# Antibody Fv variants against cadherin-23

The target was a cadherin domain of human cadherin-23: LNPIQTVSVLESAEPGTVIANITAIDHDLNPKLEYHIVGIVAKDDTDRLVPNQEDAFAVNINTGSVMVKSPMNRELVATYEVTLSVIDNASDLPERSVSVPNAKLTVNVLDVNDNTPQF

Starting Fv, with heavy and light chains each numbered sequentially: VH: EVQLLESGGGLVQPGGSLRLSCAASGFYFFIFRMSWVRQAPGKGLEWVSSINYDGSSTYYADSVKGRFTISRDNSKNTLYLQMNSLRAEDTAVYYCARFDIYEGEVQNYEDVWGQGTTVTVSS VL: QAVLTQPASLSASPGASASLTCTLRSGINVGRYYIYWYQQKPGSPPQYLLRYLSDSVKQQGSGVPSRFSGSKDASANAGILLISGLQSEDEADYYCMIRDDNVFVFGGGTKLTVL

Here is the predicted structure of the unmutated complex.
Amino acid sequence: LNPIQTVSVLESAEPGTVIANITAIDHDLNPKLEYHIVGIVAKDDTDRLVPNQEDAFAVNINTGSVMVKSPMNRELVATYEVTLSVIDNASDLPERSVSVPNAKLTVNVLDVNDNTPQF
Amino acid sequence: EVQLLESGGGLVQPGGSLRLSCAASGFYFFIFRMSWVRQAPGKGLEWVSSINYDGSSTYYADSVKGRFTISRDNSKNTLYLQMNSLRAEDTAVYYCARFDIYEGEVQNYEDVWGQGTTVTVSS
Amino acid sequence: QAVLTQPASLSASPGASASLTCTLRSGINVGRYYIYWYQQKPGSPPQYLLRYLSDSVKQQGSGVPSRFSGSKDASANAGILLISGLQSEDEADYYCMIRDDNVFVFGGGTKLTVL
């Protein structure tokens, strides 16, 4: 596993933009890994929590590709901490599946630099 | 099939204690927030407590803080509510609930409720 | 000063529409919150209907008929559940709910009678 990743994403990134790939280090030994988001913590630029950001990102369950799901706004959220669970689904019964250590993705939202004036 | 099954309710005197259990099956219990919601006879729904997916964070309604303790055992797919210092106003049906907060693009999680277990606090 | 306020009861005729409101306390902006809606019939646990943040960010529960829909009235600071084409089985208690990631609040519920 790559347990901690940090990415920077422009606030102009459109929904559907892939921003990271979460790949278990030993995934080539087990082709039945699944990727699920289990937590999103959002904070503004004064480090205060921003509620109701559960739709900010989505993950492809099979590939671990994390993508923008809702439009971003740097004035609303400056950073996200996304926690993902990786599931070793070697059984037909979900309760018999095994979790591997969680991964964390930190997303820094960057302001759009549109060359608006230093004039 | 996704199921939540509560147990441990009963009749108890004021000041007494009970421990509720909720057995989960049919889903990856260890990735979900779990909650207790109660409903007094003839009354509306009241959220009681929640616990995050790994048990590291717990949350309580003001009406139960200091008296109730939520916990989970992910190896047994079981959610618990320890209720101490019970009062008459704690009389209710207690529901175990999975409130899904997160959806992946290929995930389809919805809220799931158990059938409830009845707690009666009476002299 | 309840966080969420719902009318205690509402009556409507079969085939008509019912508009159930969920008003947030002053100081809590309805625009920033999903409004979750649940139906509860006597003797049964609540069942999830839908959630609504905006027209572009919403989710209908599996198997919930499209005649159930969510919206908001920003001027009233309220979430709205619209039930069109009312049927007798729509007679139930309806609860709204909001949450920030970790804390949940239900409204007091509205008893819908279909006469």

All structures and binding effects described here were computed, not measured.

1. Grafting heavy Y102F onto the starting design loosened its predicted grip on the target. In CDR-H3, Tyr102 had lain across target Ile37 to Gly39, Ile40 and Glu54, hydrogen-bonding to the Ile40 backbone. The mutant could not be placed reliably, so a role for the hydroxyl in this setting was only an inference. Tyrosine stayed.

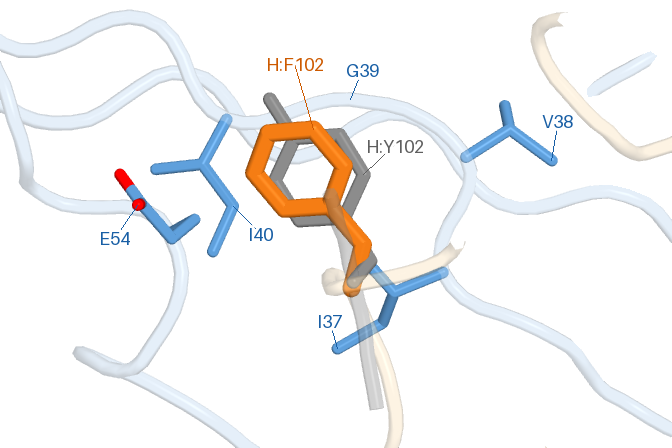
Heavy Y102F, with the old side chain gray, the new one orange, and target Ile37 to Ile40 and Glu54 blue. The close-ups each come from a single predicted structure, whose polar contacts are dashed; the text follows the consensus of the predictions, so the two can differ.

2. The heavy Y28Q variant, set against the starting design, was a weaker predicted binder. In CDR-H1, Tyr28 had hydrogen-bonded to target Glu34 and Asn89 while resting against His36, Ile87, Pro94 and Ser97. No dependable model of the mutant complex emerged, but glutamine probably could not replace the ring's broad surface. The mutation was dropped.

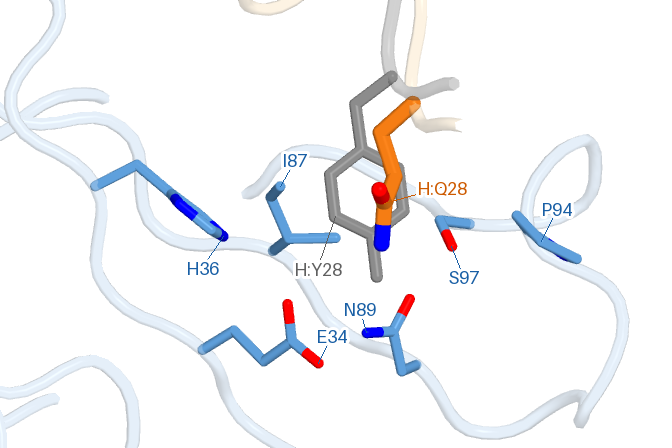
Heavy Y28Q among target Glu34, His36, Ile87, Asn89, Pro94 and Ser97.

3. Heavy F30R + light Y34S was predicted to be a better binder. Heavy Phe30 had leaned on target Ile87 and Ser99, whereas arginine hydrogen-bonded to Ser97 and Ser99, plausibly suiting that polar loop. Light Ser34, in CDR-L1, gave up tyrosine's hydrogen bond to target Asp55. Elsewhere, heavy Glu103 gained a salt bridge to target Lys69. Neither mutation could be credited alone, and both were carried forward.

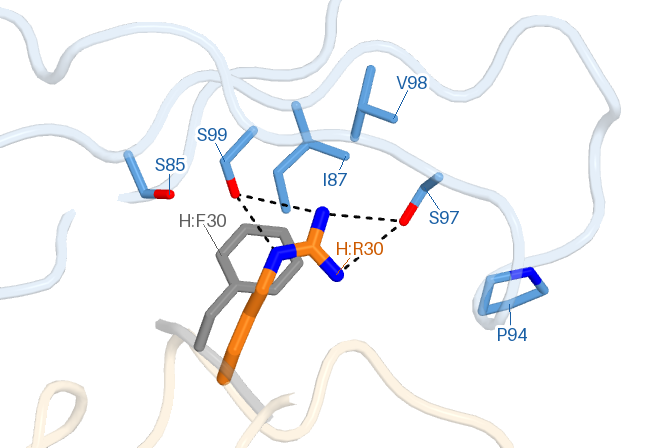
Heavy F30R beside target Ile87, Ser97 and Ser99.

4. For light D101Y, the computed binding verdict was neutral. In CDR-L3, Asp101 had touched target Pro51. Tyrosine added packing against target Ile40 and Val50 and hydrogen bonds to the Ile40 and Ala42 backbones. Heavy Tyr28, however, lost its hold on target Glu34 and His36, perhaps cancelling the gain. The design was set aside.

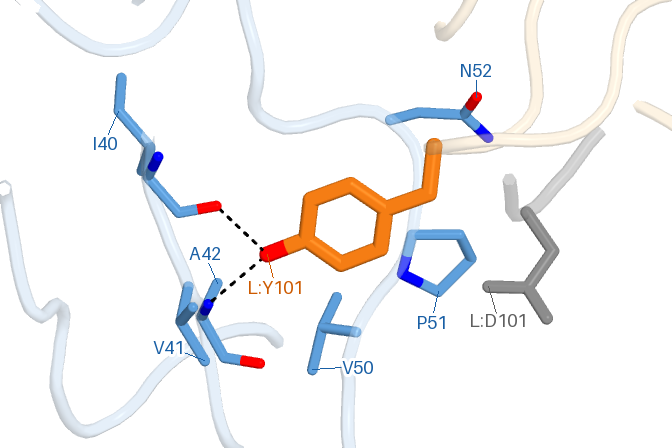
Light D101Y near target Ile40, Ala42, Val50 and Pro51.

5. The light S56I variant was expected to bind far less avidly than the best design so far. In CDR-L2, Ser56 had only grazed target Pro71, and the mutant had no trustworthy pose, so contacts did not explain the loss. A bulky, branched side chain may have disturbed the loop. Serine was retained.

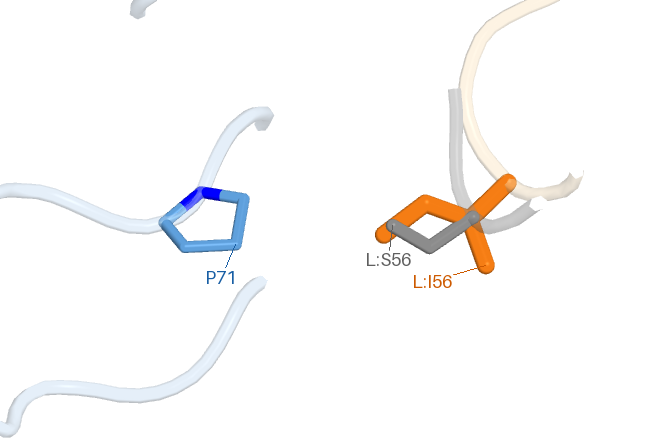
Light S56I next to target Pro71.

6. Light S34A appeared inconsequential for predicted binding. Serine and alanine both scarcely reached target Asp55, suggesting that the serine hydroxyl contributed little. Heavy Tyr102 regained its hydrogen bond to the target Ile40 backbone, while heavy Ile101 lost contact with target Glu54. Ser34 stayed.

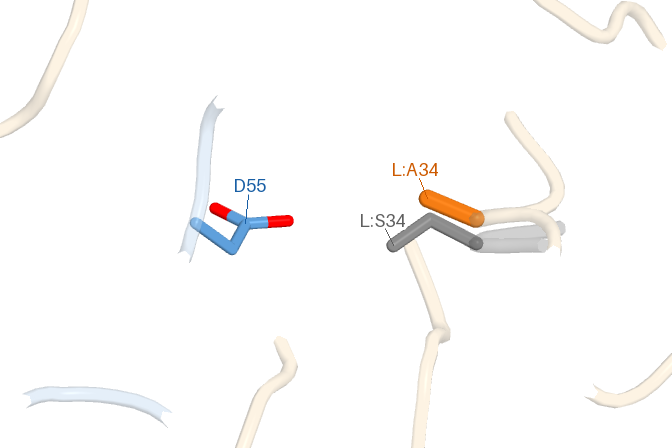
Light S34A beside target Asp55.

7. Adding heavy G104S to the best design so far improved its modelled grip. In CDR-H3, Gly104 had merely brushed target Val59 and Ile61, whereas serine settled against Ile61. A small side chain probably filled a gap, and may also have steadied the loop. The mutation was kept.

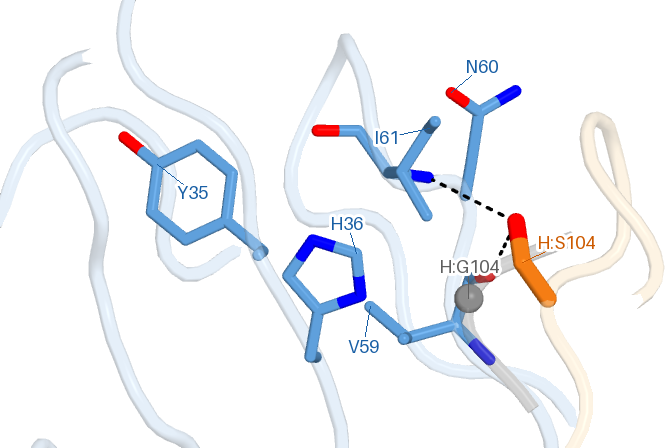
Heavy G104S with target Val59, Asn60 and Ile61.

8. The heavy Y109D variant, set against the best design so far, was an equivalent binder by prediction. The CDR-H3 tyrosine had rested on target His36, which aspartate hardly reached. That contact was either dispensable or offset by hydrogen bonds gained from heavy Arg30 and Tyr102 to the target backbone. Tyr109 remained.

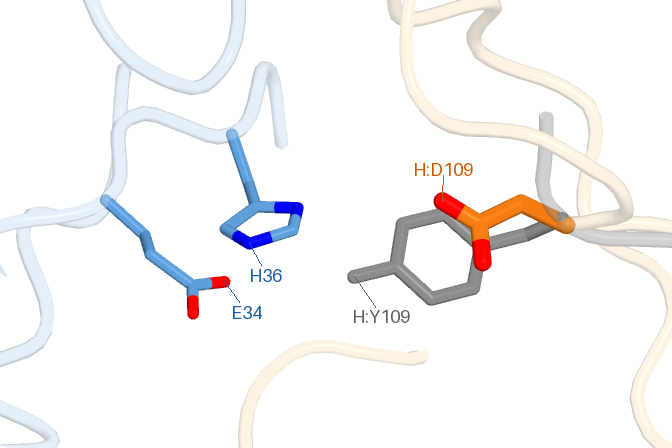
Heavy Y109D near target Glu34 and His36.

9. Light D101Y + light F104W was computed to be a neutral change. Light Asp101 had contacted target Pro51 and Asn52. Tyrosine kept Pro51, reached Glu54 and hydrogen-bonded to the Ile40 and Val50 backbones. Neither residue at light position 104 engaged the target consistently, and heavy Ile31 slipped off target Ile87. The pair was not adopted.

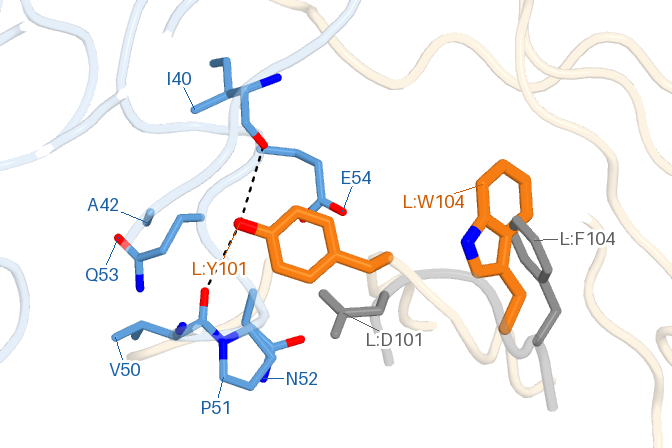
Light D101Y + light F104W with target Ile40, Val50, Pro51 and Glu54.

10. For heavy V106N + light R32G + light D101Y, the predicted verdict was slightly favorable. Heavy Val106 had skimmed the target's Asn60 to Asn62 segment. Asparagine lay against Asn60 and hydrogen-bonded to Asn62 and the Ile61 backbone, a plausible match of polar groups. Light position 32 had no lasting contact before or after, and light Tyr101 kept target Pro51 but lost the bond to Asn52. All three were carried forward, their separate contributions unresolved.

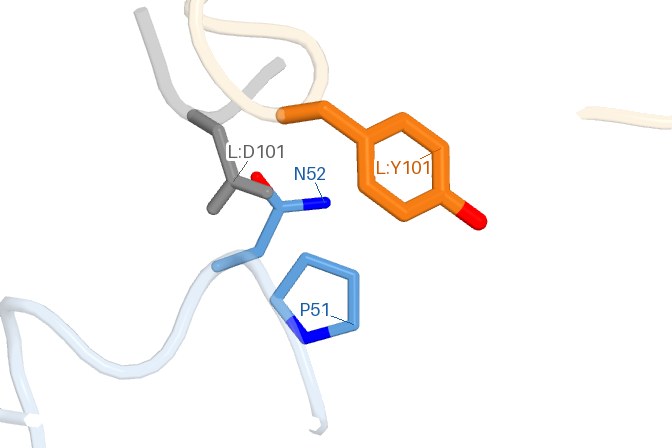
Light D101Y beside target Pro51 and Asn52.

11. The heavy Q107G variant was expected to bind about as well as the best design so far. Glycine gave up the CDR-H3 glutamine's contact with target Ile61, but heavy Ser104 came back against that residue, possibly compensating. Gln107 stayed.

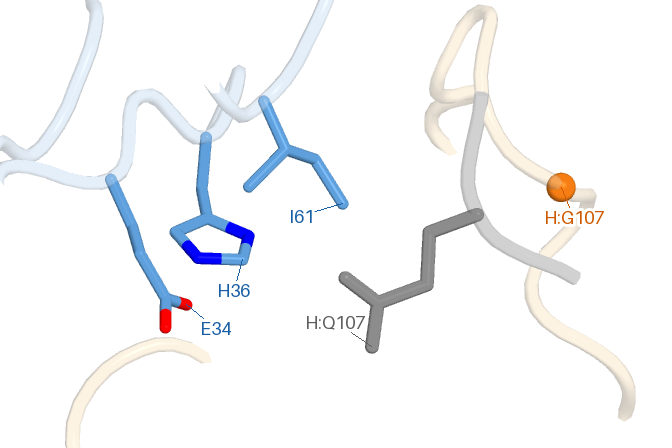
Heavy Q107G with target Glu34, His36 and Ile61.

12. Heavy Y102W + heavy E103L + light Y101Q appeared to make no difference to computed binding. Tryptophan covered the same patch as heavy Tyr102 and hydrogen-bonded to the target Val38 backbone. Leucine removed a negative charge near target Asp55 and nestled against Asp55 and Lys69, while glutamine preserved the contact with target Pro51. These contacts did not explain the lack of gain, and the design was dropped.

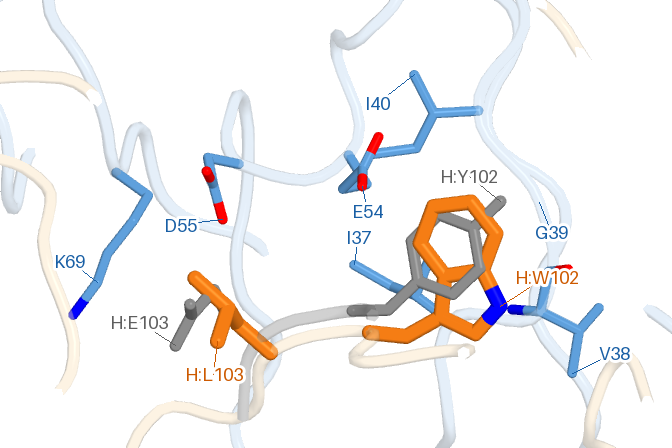
Heavy Y102W + heavy E103L against target Ile37 to Ile40, Glu54, Asp55 and Lys69.

13. Grafting heavy I101L + heavy E103S + heavy Q107G onto the best design so far left its predicted grip unchanged. Leucine met target Glu54 as isoleucine had. Serine replaced glutamate's likely repulsion of target Asp55 with hydrogen bonds to Asp55 and Lys69. Losses may have balanced this: heavy Gly107 and Asn106 let go of target Ile61, and heavy Glu105 left target Met67. None was kept.

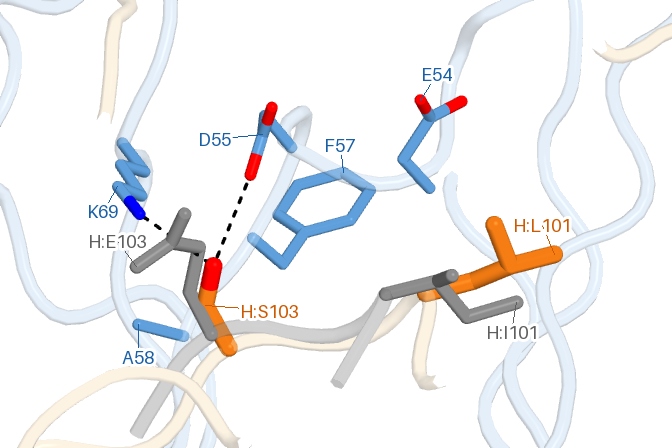
Heavy I101L + heavy E103S near target Glu54, Asp55, Ala58 and Lys69.

14. The heavy R30I + heavy Y102F variant was modelled as a binder equivalent to the best design so far. Isoleucine traded arginine's hydrogen bonds for packing against target Ile87, Val98 and Ser99. Phenylalanine preserved the ring's contacts, and heavy Arg33 gained a salt bridge to target Glu54. Unlike in design 1, Tyr102 already lacked its bond to target Ile40, which may have made the hydroxyl expendable. The pair was set aside.

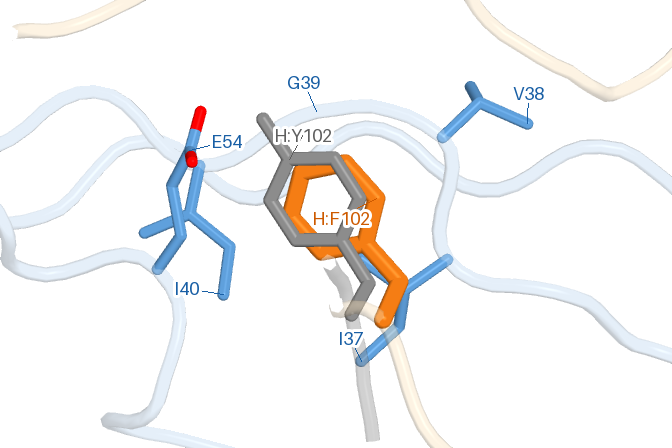
Heavy Y102F over target Ile37 to Ile40 and Glu54.

15. Light R99L was predicted to be a far better binder. In CDR-L3, Arg99 had made only glancing contact with target Asn52, whereas leucine sat against Glu54. Heavy Glu103 gained a backbone-to-backbone hydrogen bond with target Val59, light Leu53 met target Asp55, and light Asp100 hydrogen-bonded to target Asn52. Despite the acidic surroundings, a compact hydrophobic residue seemingly let the loops seat better than arginine did. The mutation was kept.

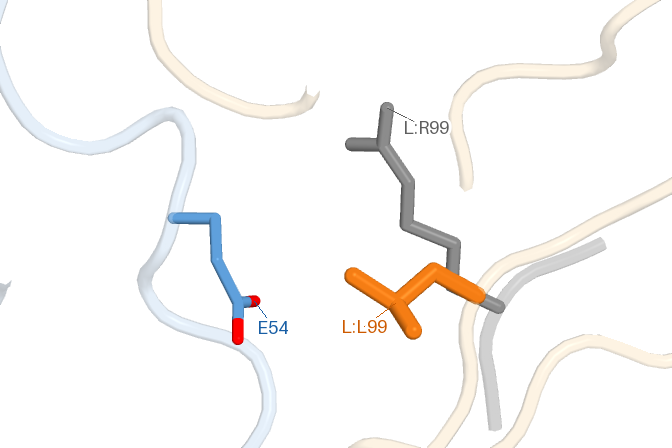
Light R99L next to target Glu54.

16. For light Y101V, the modelled binding verdict was neutral. Valine preserved both the contact with target Pro51 and the main-chain hydrogen bond to Asn52, suggesting that neither needed an aromatic ring. Tyr101 stayed.

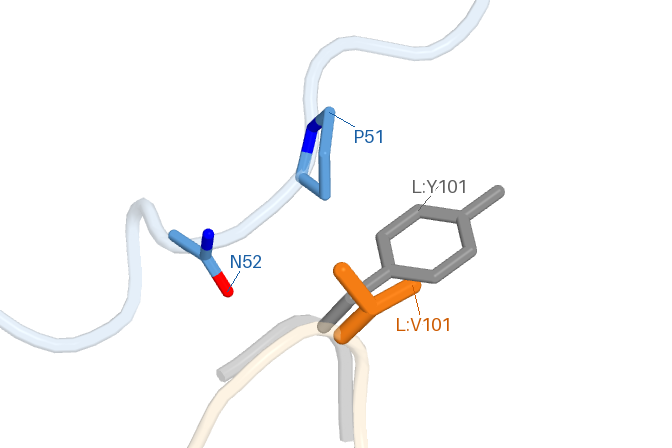
Light Y101V beside target Pro51 and Asn52.

Design 15 was the best overall, with a confidently modelled interface and predicted binding far better than the start's. It carried heavy F30R + G104S + V106N and light R32G + Y34S + R99L + D101Y.

Its sequence was: VH: EVQLLESGGGLVQPGGSLRLSCAASGFYFRIFRMSWVRQAPGKGLEWVSSINYDGSSTYYADSVKGRFTISRDNSKNTLYLQMNSLRAEDTAVYYCARFDIYESENQNYEDVWGQGTTVTVSS VL: QAVLTQPASLSASPGASASLTCTLRSGINVGGYSIYWYQQKPGSPPQYLLRYLSDSVKQQGSGVPSRFSGSKDASANAGILLISGLQSEDEADYYCMILDYNVFVFGGGTKLTVL

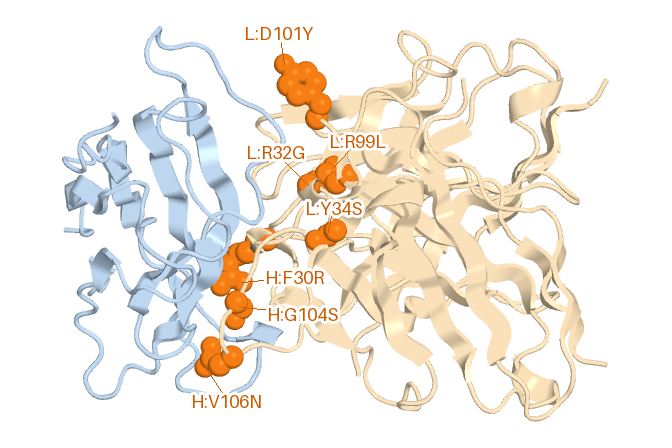
The final complex, with the target pale blue, the binder pale orange and side chains that differ from the start as orange spheres.

The predictions favored an interface carried mainly by the heavy chain, with aromatic rings on the target's strands: Tyr28 by target His36 and Ile87, and Tyr102 along target Ile37 to Ile40. They also favored a small serine at heavy 104 against target Ile61 and, strongly, leucine at light 99 against target Glu54. Hydrogen-bonding side chains at heavy 30 and 106 suited the target's polar loops, though neither was tested alone. Light 101 and heavy 103, 107 and 109 tolerated varied chemistry, and extra contacts at the first two did not ensure a gain. The predictions argued against glutamine at heavy 28, isoleucine at light 56, arginine at light 99, and removing the heavy Tyr102 hydroxyl while it bonded to the target backbone.